The target is a Nitrosopumilus output domain-containing protein from Thermoprotei, possibly a single domain of it: MLEVTATDPCKEVLGKHEDVRLGVAKLLNSIAPWLFQVLNFHFKMKLGKDIVTLLINSPKEFYEALTKIYGELGAEMLIEVLDKKLRELKLVESPTQTLTYIIKYGEDREEICKLLLKIAEKT

The starting binder is a nanobody, numbered sequentially rather than by an antibody scheme: QVQLQESGGGLVQAGGSLRLSCVASGRTEGILSMVWFRQAPGKERKFVAAIGEGRTEYAESVKGRFTISRDNAKNTVHLQMNSLKPEDTAVYYCHSLVPGGFRHYWGKGTQVTVSS

Modelled complex:
Amino acid sequence: MLEVTATDPCKEVLGKHEDVRLGVAKLLNSIAPWLFQVLNFHFKMKLGKDIVTLLINSPKEFYEALTKIYGELGAEMLIEVLDKKLRELKLVESPTQTLTYIIKYGEDREEICKLLLKIAEKT
Amino acid sequence: QVQLQESGGGLVQAGGSLRLSCVASGRTEGILSMVWFRQAPGKERKFVAAIGEGRTEYAESVKGRFTISRDNAKNTVHLQMNSLKPEDTAVYYCHSLVPGGFRHYWGKGTQVTVSS
């Protein structure tokens, strides 16, 4: 039995953490100058964790932290802008599953980690 | 809805000190954080120091030399810059994060020039 044949994408993200961090930074900074650095400071200040760590381990906690900064509508707007940019890059193609849904409800952590790897490869 | 104004930049000799201020005006209730960034000629804008809810963070290159502080009564943040070096030469930008909505604000910057 080959119990190690499936690569855990979240373990792979950890091995490529800096590449993932740079890709996420480029994506966020395309929305507003230095947005990644400002949010990362705030998340480290409030939660002791950087953005990538939150996305890997607890995307729902990431969403909740955004709502404390922007309110629920503001957090949803930010994630919708991210979803639109990711679709322009062909990194998200599902017509029925939005990035807001994936992050907000945290149902598929593995899907988020696969996305992070794609973001790292594109940048 | 929030306006940021930096001040206190200027020309100073290496080893000297300078104190920057960033004043926030407008609807400033609940400002979560104030951040200083700097941009040297031909370089990317880089993080310098941040303050939010009683916590501070500094870039490694300025630790021990720069101190960020906040006067909530005046909606003002200061950056005390000591032991200045020529590599500290840059335009310094203030940034404010305000909760509710997507409210990020930037100042226009203040020039700091450190001569040897």
């Amino acid at each position: 039995m080959l119990e190690v044949t499936a690569t855990d994408p979240c373990k792979e993200v950890l091995g490529k953490h800096e590449d993932v961090r740079l890709g996420v930074a480029k994506l966020l900074n395309s929305i507003a100058p230095w947005l990644f650095q400002v949010l990362n400071f705030h998340f480290k200040m409030k939660l002791g964790k950087d953005i990538v760590t939150l996305l890997i381990n607890s995307p729902k906690e990431f969403y909740e932290a955004l709502t404390k900064i922007y309110g629920e509508l503001g957090a949803e707007m930010l994630i919708e802008v991210l979803d639109k940019k990711l679709r322009e890059l062909k990194l998200v193609e599902s017509p029925t599953q939005t990035l807001t849904y994936i992050i907000k409800y945290g149902e598929d952590r593995e899907e988020i980690c696969k996305l992070l790897l794609k973001i790292a490869e594109k940048t | 809805q929030v306006q940021l104004q930096e001040s206190g930049g200027g020309l100073v000799q290496a080893g000297g000190s300078l104190r920057l201020s960033c004043v926030a005006s407008g609807r400033t209730e609940g400002i979560l954080s104030m951040v200083w960034f700097r941009q040297a000629p031909g370089k990317e804008r880089k993080f310098v120091a941040a303050i939010g809810e009683g916590r501070t963070e500094y870039a490694e290159s300025v630790k021990g030399r720069f101190t960020i502080s906040r006067d909530n009564a005046k909606n003002t943040v200061h950056l005390q810059m000591n032991s200045l070096k020529p590599e500290d030469t840059a335009v310094y930008y203030c940034h404010s994060l305000v909760p509710g909505g997507f409210r990020h604000y930037w100042g226009k910057g203040t020039q700091v020039t450190v001569s040897s």

The site is mostly helical. The target's Trp34, Leu35, Val38, Phe41, His42, Met45, Ile69 and Tyr70 form a largely nonpolar surface, with Lys44, Lys46 and Lys68 nearby. The nanobody meets it with its CDR loops and part of its framework. Every structure and outcome here comes from prediction, with nothing measured in the laboratory.

Each variant is compared with the working design, the best so far. The first, G101V, replaces a CDR3 glycine whose backbone hydrogen-bonds to that of the target's Tyr70. It ranks lower, and no reliable binding pose emerges. A branched side chain may hinder the backbone shape this loop needs.

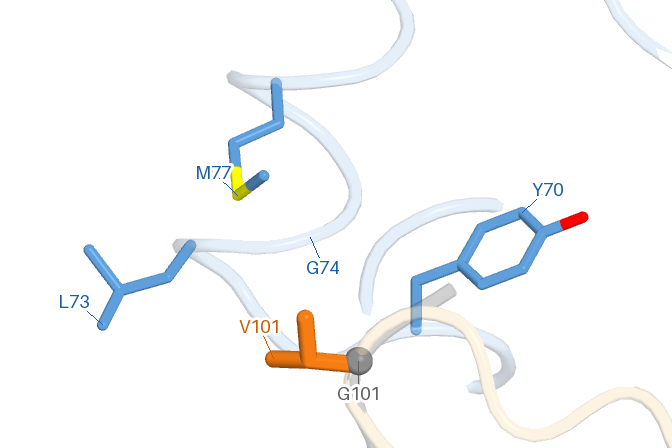
G101V near the target's Tyr70, Leu73, Gly74 and Met77, with the old side chain gray, the new one orange and target residues blue. Each close-up shows one of several predicted models, with close polar atoms joined by dashes; the text goes by what most predictions agree on, which may be fewer bonds.

In CDR1, L32P replaces a leucine resting against the target's His42 and Ile69. The calculation disfavors it and leaves the complex uncertain. Proline probably cannot reach as far, and it also constrains the loop.

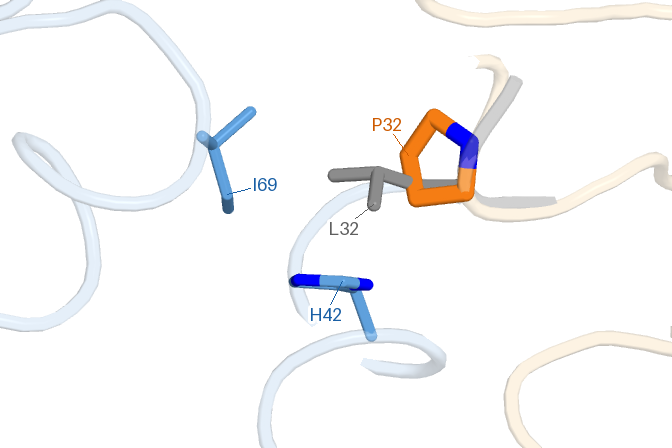
L32P laid onto the earlier design's pose, beside the target's His42 and Ile69.

L97I and F102S alter CDR3 together. Leu97 touches the target's His42 and Ile69, while Phe102 lies against its Ala32, Leu35, Tyr70 and Leu78. This variant is predicted to bind more weakly and has no dependable pose. Losing an aromatic ring from a nonpolar patch is a plausible cause, but isoleucine's different branching could also matter.

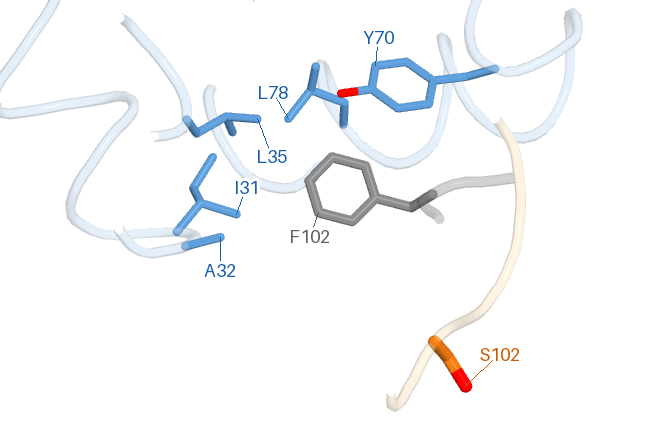
F102S laid onto the earlier design's pose, among the target's Ile31, Ala32, Leu35, Tyr70 and Leu78.

E57D shortens a CDR2 glutamate that contacts the target's Phe41 and forms a salt bridge with its Lys44. The variant comes out ahead in the prediction and joins the working design. Asp57 still touches Phe41, although the salt bridge is absent from this model, and the binder's Ser33 now meets the target's His42. The shorter side chain may let the surfaces settle together while keeping a negative charge near the lysine.

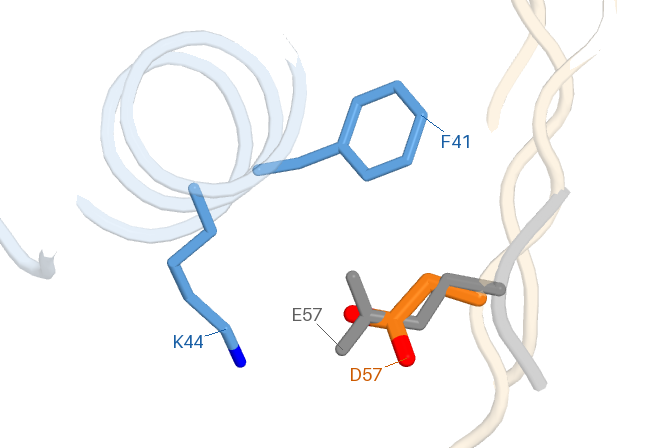
E57D beside the target's Phe41 and Lys44.

The next variant combines T56V, at a CDR2 threonine with no lasting target contact, and G101I, at the glycine bonded to the target's Tyr70. It ranks far lower, with no convincing placement. The resemblance to G101V points toward branching at position 101, though T56V cannot be excluded.

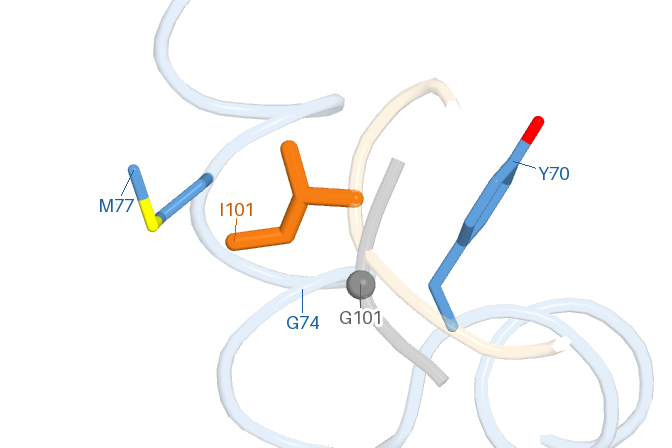
G101I near the target's Tyr70, Gly74 and Met77.

G101V is then tried alone with Asp57 present, again replacing the backbone partner of the target's Tyr70. It is strongly disfavored by the calculation, and the pose is again unresolved. Valine appears to suit this loop poorly with either acid at position 57.

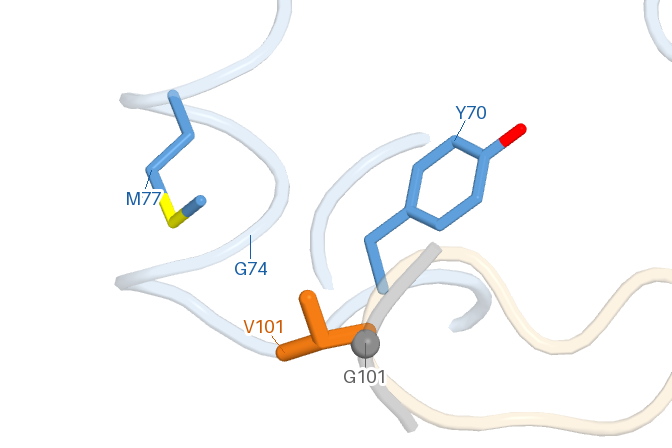
G101V with the target's Tyr70, Gly74 and Met77.

A50I and G52Y enlarge two CDR2 residues. Ala50 sits against the target's Phe41, and Gly52 grazes its Phe41 and Met45. Predicted binding is much weaker, and the nanobody cannot be placed with confidence. Either larger side chain may crowd the helix where it passes close to the binder's backbone.

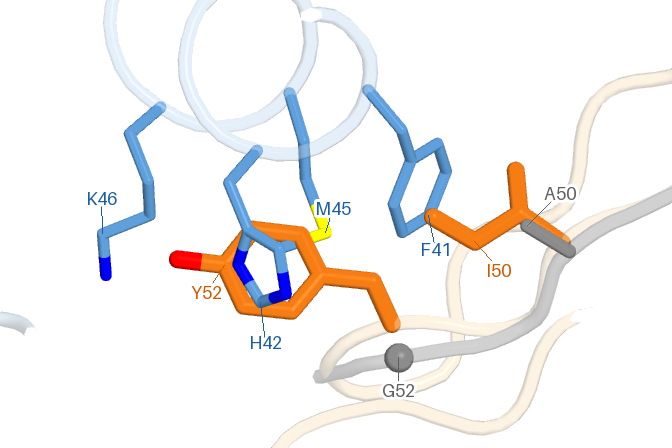
A50I and G52Y laid onto the earlier design's pose, facing the target's Phe41, His42, Met45 and Lys46.

G100S adds a small side chain to the CDR3 glycine that makes a backbone hydrogen bond with the target's Ile69. The variant falls far behind in the prediction and yields no trustworthy pose. Glycine can adopt backbone angles that are costly for other residues, and this bond may depend on them.

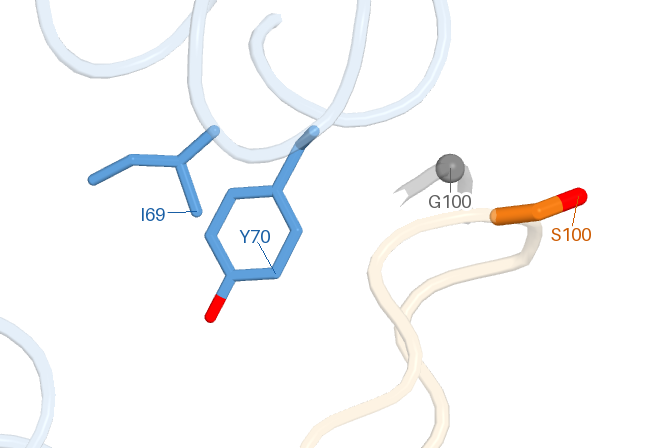
G100S beside the target's Ile69 and Tyr70.

H95R and F102L both lie in CDR3, where His95 contacts the target's Val38 and Phe102 covers its Ala32, Leu35 and Tyr70. The pair is computed to be highly unfavorable, and the binding mode becomes uncertain. Arginine would bring a long, charged side chain to a nonpolar surface, and leucine would cover less than phenylalanine. Either could be responsible.

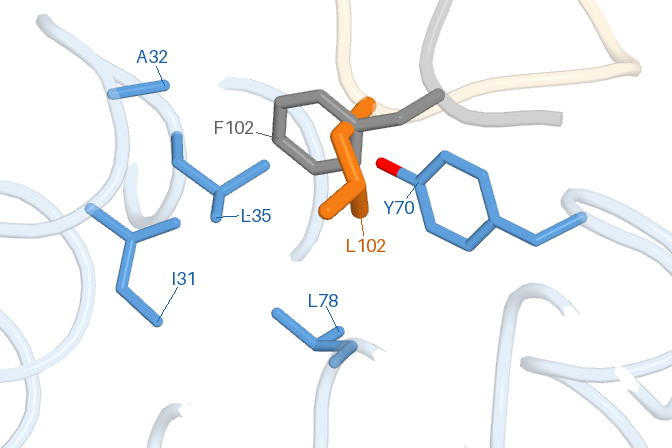
F102L among the target's Ile31, Ala32, Leu35, Tyr70 and Leu78.

In CDR2, E53A removes a glutamate salt-bridged to the target's Lys46, while R55Y replaces an arginine lying against its Met45. This variant ranks lower. Tyr55 still meets Met45, but Ala53 has no steady partner. The binder's Phe47 gains contact with the target's Phe41, while its Ser33 and Phe37 lose touch with His42 and Trp34, respectively. The missing charge pair is a likely cost, although the edits are not tested separately.

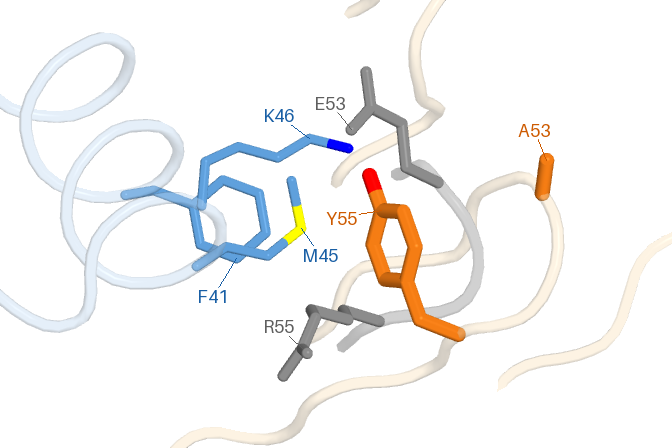
R55Y and E53A near the target's Phe41, Met45 and Lys46.

A50V alone modestly enlarges the alanine facing the target's Phe41. The calculation strongly disfavors it and finds no credible pose. Together with the Ile50 variant, this suggests that there is little spare room against the ring, even for a nonpolar side chain.

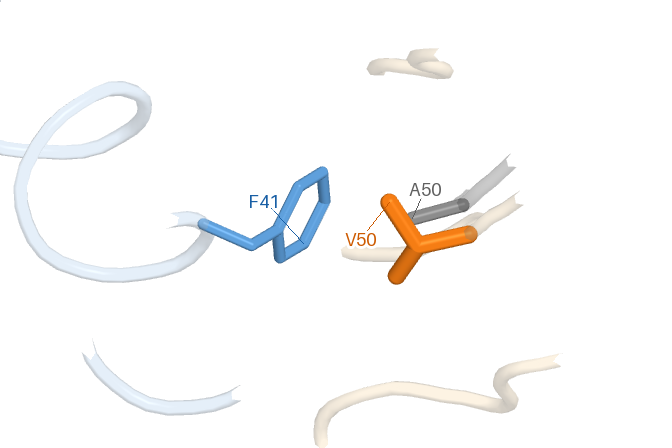
A50V facing the target's Phe41.

R55K changes the CDR2 arginine on the target's Met45, and P99Y replaces a CDR3 proline that only brushes its Ile69. The variant is predicted to bind much more tightly and becomes the working design. Lys55 keeps the Met45 contact, and Tyr99 spreads over the target's Lys68, Ile69 and Gly71. Elsewhere, the binder's Leu32 contacts Ile69, and its Phe102 and His104 reach the target's Trp34. Its Arg45 leaves Trp34, and Phe102 leaves Ala32. The gain could come from tyrosine's added surface, from a loop freed of proline at this position, or from lysine's slimmer tip.

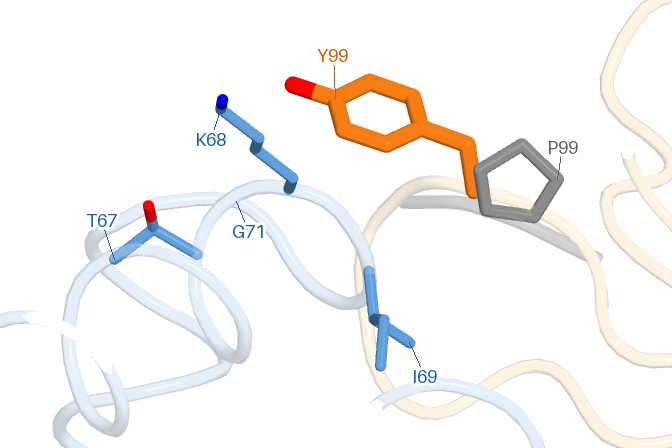
P99Y beside the target's Thr67, Lys68, Ile69 and Gly71.

S33A trims a CDR1 serine touching the target's Phe41, and L97K replaces the CDR3 leucine nestled among its Val38, His42 and Ile69. The result ranks far lower and lacks a well-defined pose. Burying lysine's charge among these residues is probably costly, though the lost serine hydroxyl may contribute.

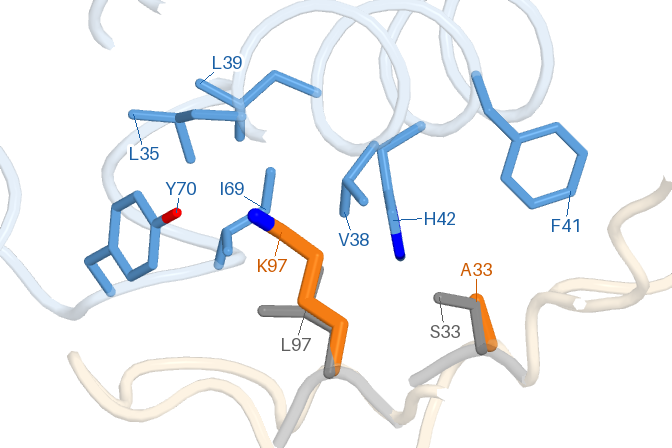
L97K and S33A laid onto the earlier design's pose, with the target's Leu35, Val38, Leu39, Phe41, His42, Ile69 and Tyr70.

Y99S and G101P both change CDR3, replacing the tyrosine on the target's Lys68, Ile69 and Gly71 and the glycine hydrogen-bonded to its Tyr70. This variant comes out far ahead in the prediction, and both edits are carried forward. Yet Ser99 only skims Lys68 and Ile69, and Pro101 just brushes Tyr70, without the backbone bond. Contacts do not explain the gain. Proline may hold the loop in a useful shape that valine and isoleucine do not favor, but its effect cannot be separated from serine's.

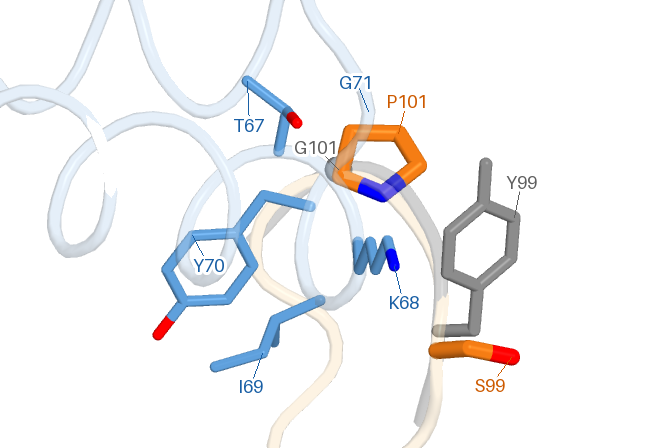
Y99S and G101P near the target's Thr67, Lys68, Ile69, Tyr70 and Gly71.

K55R restores arginine against the target's Met45, while S99D puts an acid in place of the serine lightly touching its Lys68 and Ile69. The combination is strongly disfavored by the calculation, with no reliable complex. Although aspartate might seem a good partner for Lys68, it could disturb the loop or shed water without compensation. The return to arginine may instead undo part of an earlier gain.

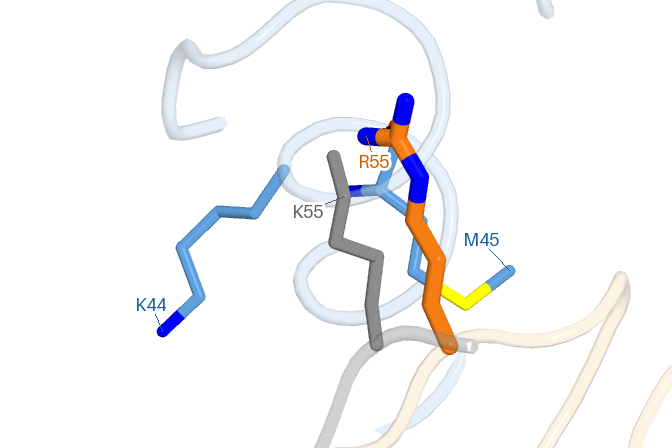
K55R beside the target's Lys44 and Met45.

S33T adds a methyl group to the CDR1 serine on the target's Phe41, and G52R replaces the CDR2 glycine just within reach of its Phe41 and Met45. Predicted binding weakens sharply, and the pose is in doubt. Both edits add bulk near Phe41, and arginine also brings positive charge toward the target's Lys46, so crowding and repulsion are both plausible.

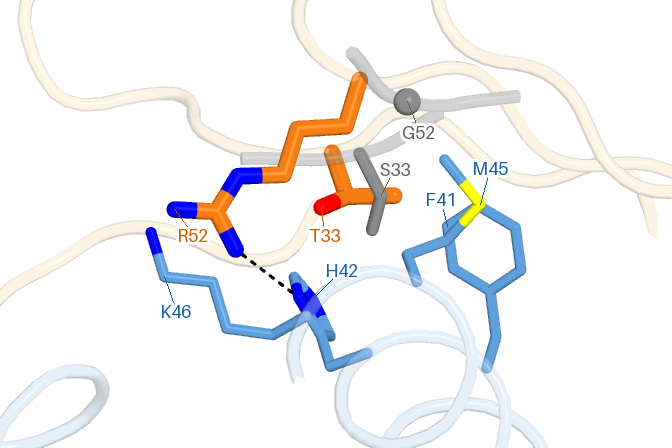
G52R and S33T near the target's Phe41, His42, Met45 and Lys46.

G100S is tried again in the loop that now carries Ser99 and Pro101, where Gly100 still bonds to the backbone of the target's Ile69. The variant ranks far lower. Ser100 makes no persistent contact, the binder's Leu32 and Leu97 lose Ile69, and its His95 loses the target's Trp34. The binder's Phe102 moves onto Ile69 instead. This rearrangement suggests that glycine helps position the whole loop.

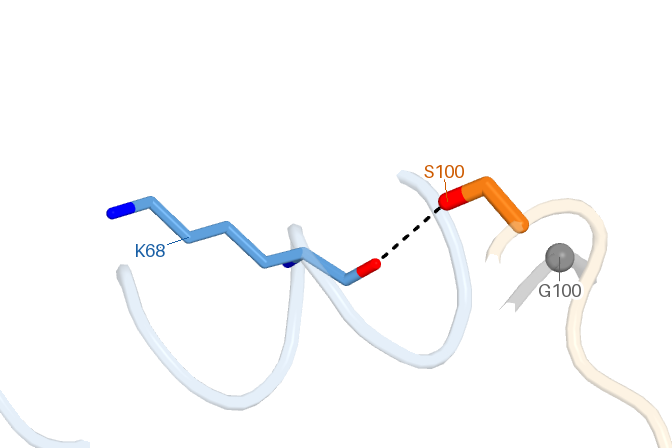
G100S, with the old binder laid onto the new pose and the target's Lys68 drawn.

The best design overall carries R55K, E57D, P99S and G101P: QVQLQESGGGLVQAGGSLRLSCVASGRTEGILSMVWFRQAPGKERKFVAAIGEGKTDYAESVKGRFTISRDNAKNTVHLQMNSLKPEDTAVYYCHSLVSGPFRHYWGKGTQVTVSS

It ranks far above the starting nanobody, and its interface is predicted with confidence. In this model, Asp57 does form a salt bridge with the target's Lys44.

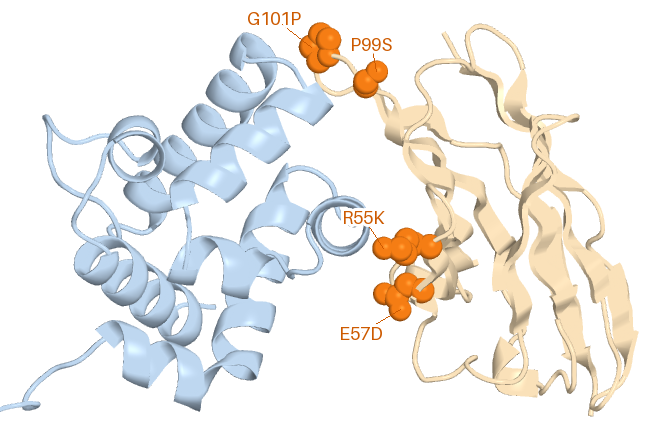
The whole final complex, with the target pale blue, the binder pale orange and side chains that differ from the start shown as orange spheres.

For this target, the predictions favor a nonpolar and aromatic center. The binder's Leu32 and Leu97 cover the target's His42 and Ile69, its Phe102 covers Leu35 and Tyr70, and its His104 hydrogen-bonds to Tyr70. The binder's Phe37, His95 and Trp106, never edited alone, gather around the target's Trp34. Facing the target's Phe41, the calculations prefer small residues, most clearly Ala50 and more tentatively Ser33 and Gly52. At the edge, the favored design has acids at binder positions 53 and 57 opposite the target's Lys46 and Lys44, with Lys55 along its Met45.

In CDR3, shape seems to matter as much as contact area. The predictions favor glycine at position 100, bonded to the backbone of the target's Ile69 and flanked by Ser99 and Pro101 as a pair. They argue against serine at 100, branched side chains at 101, proline at 32 and extra bulk at 50. Less certainly, since these edits came in pairs, they also discourage positive charge at 95 or 97, bulk at 52, a smaller side chain at 102 and removal of the acid at 53.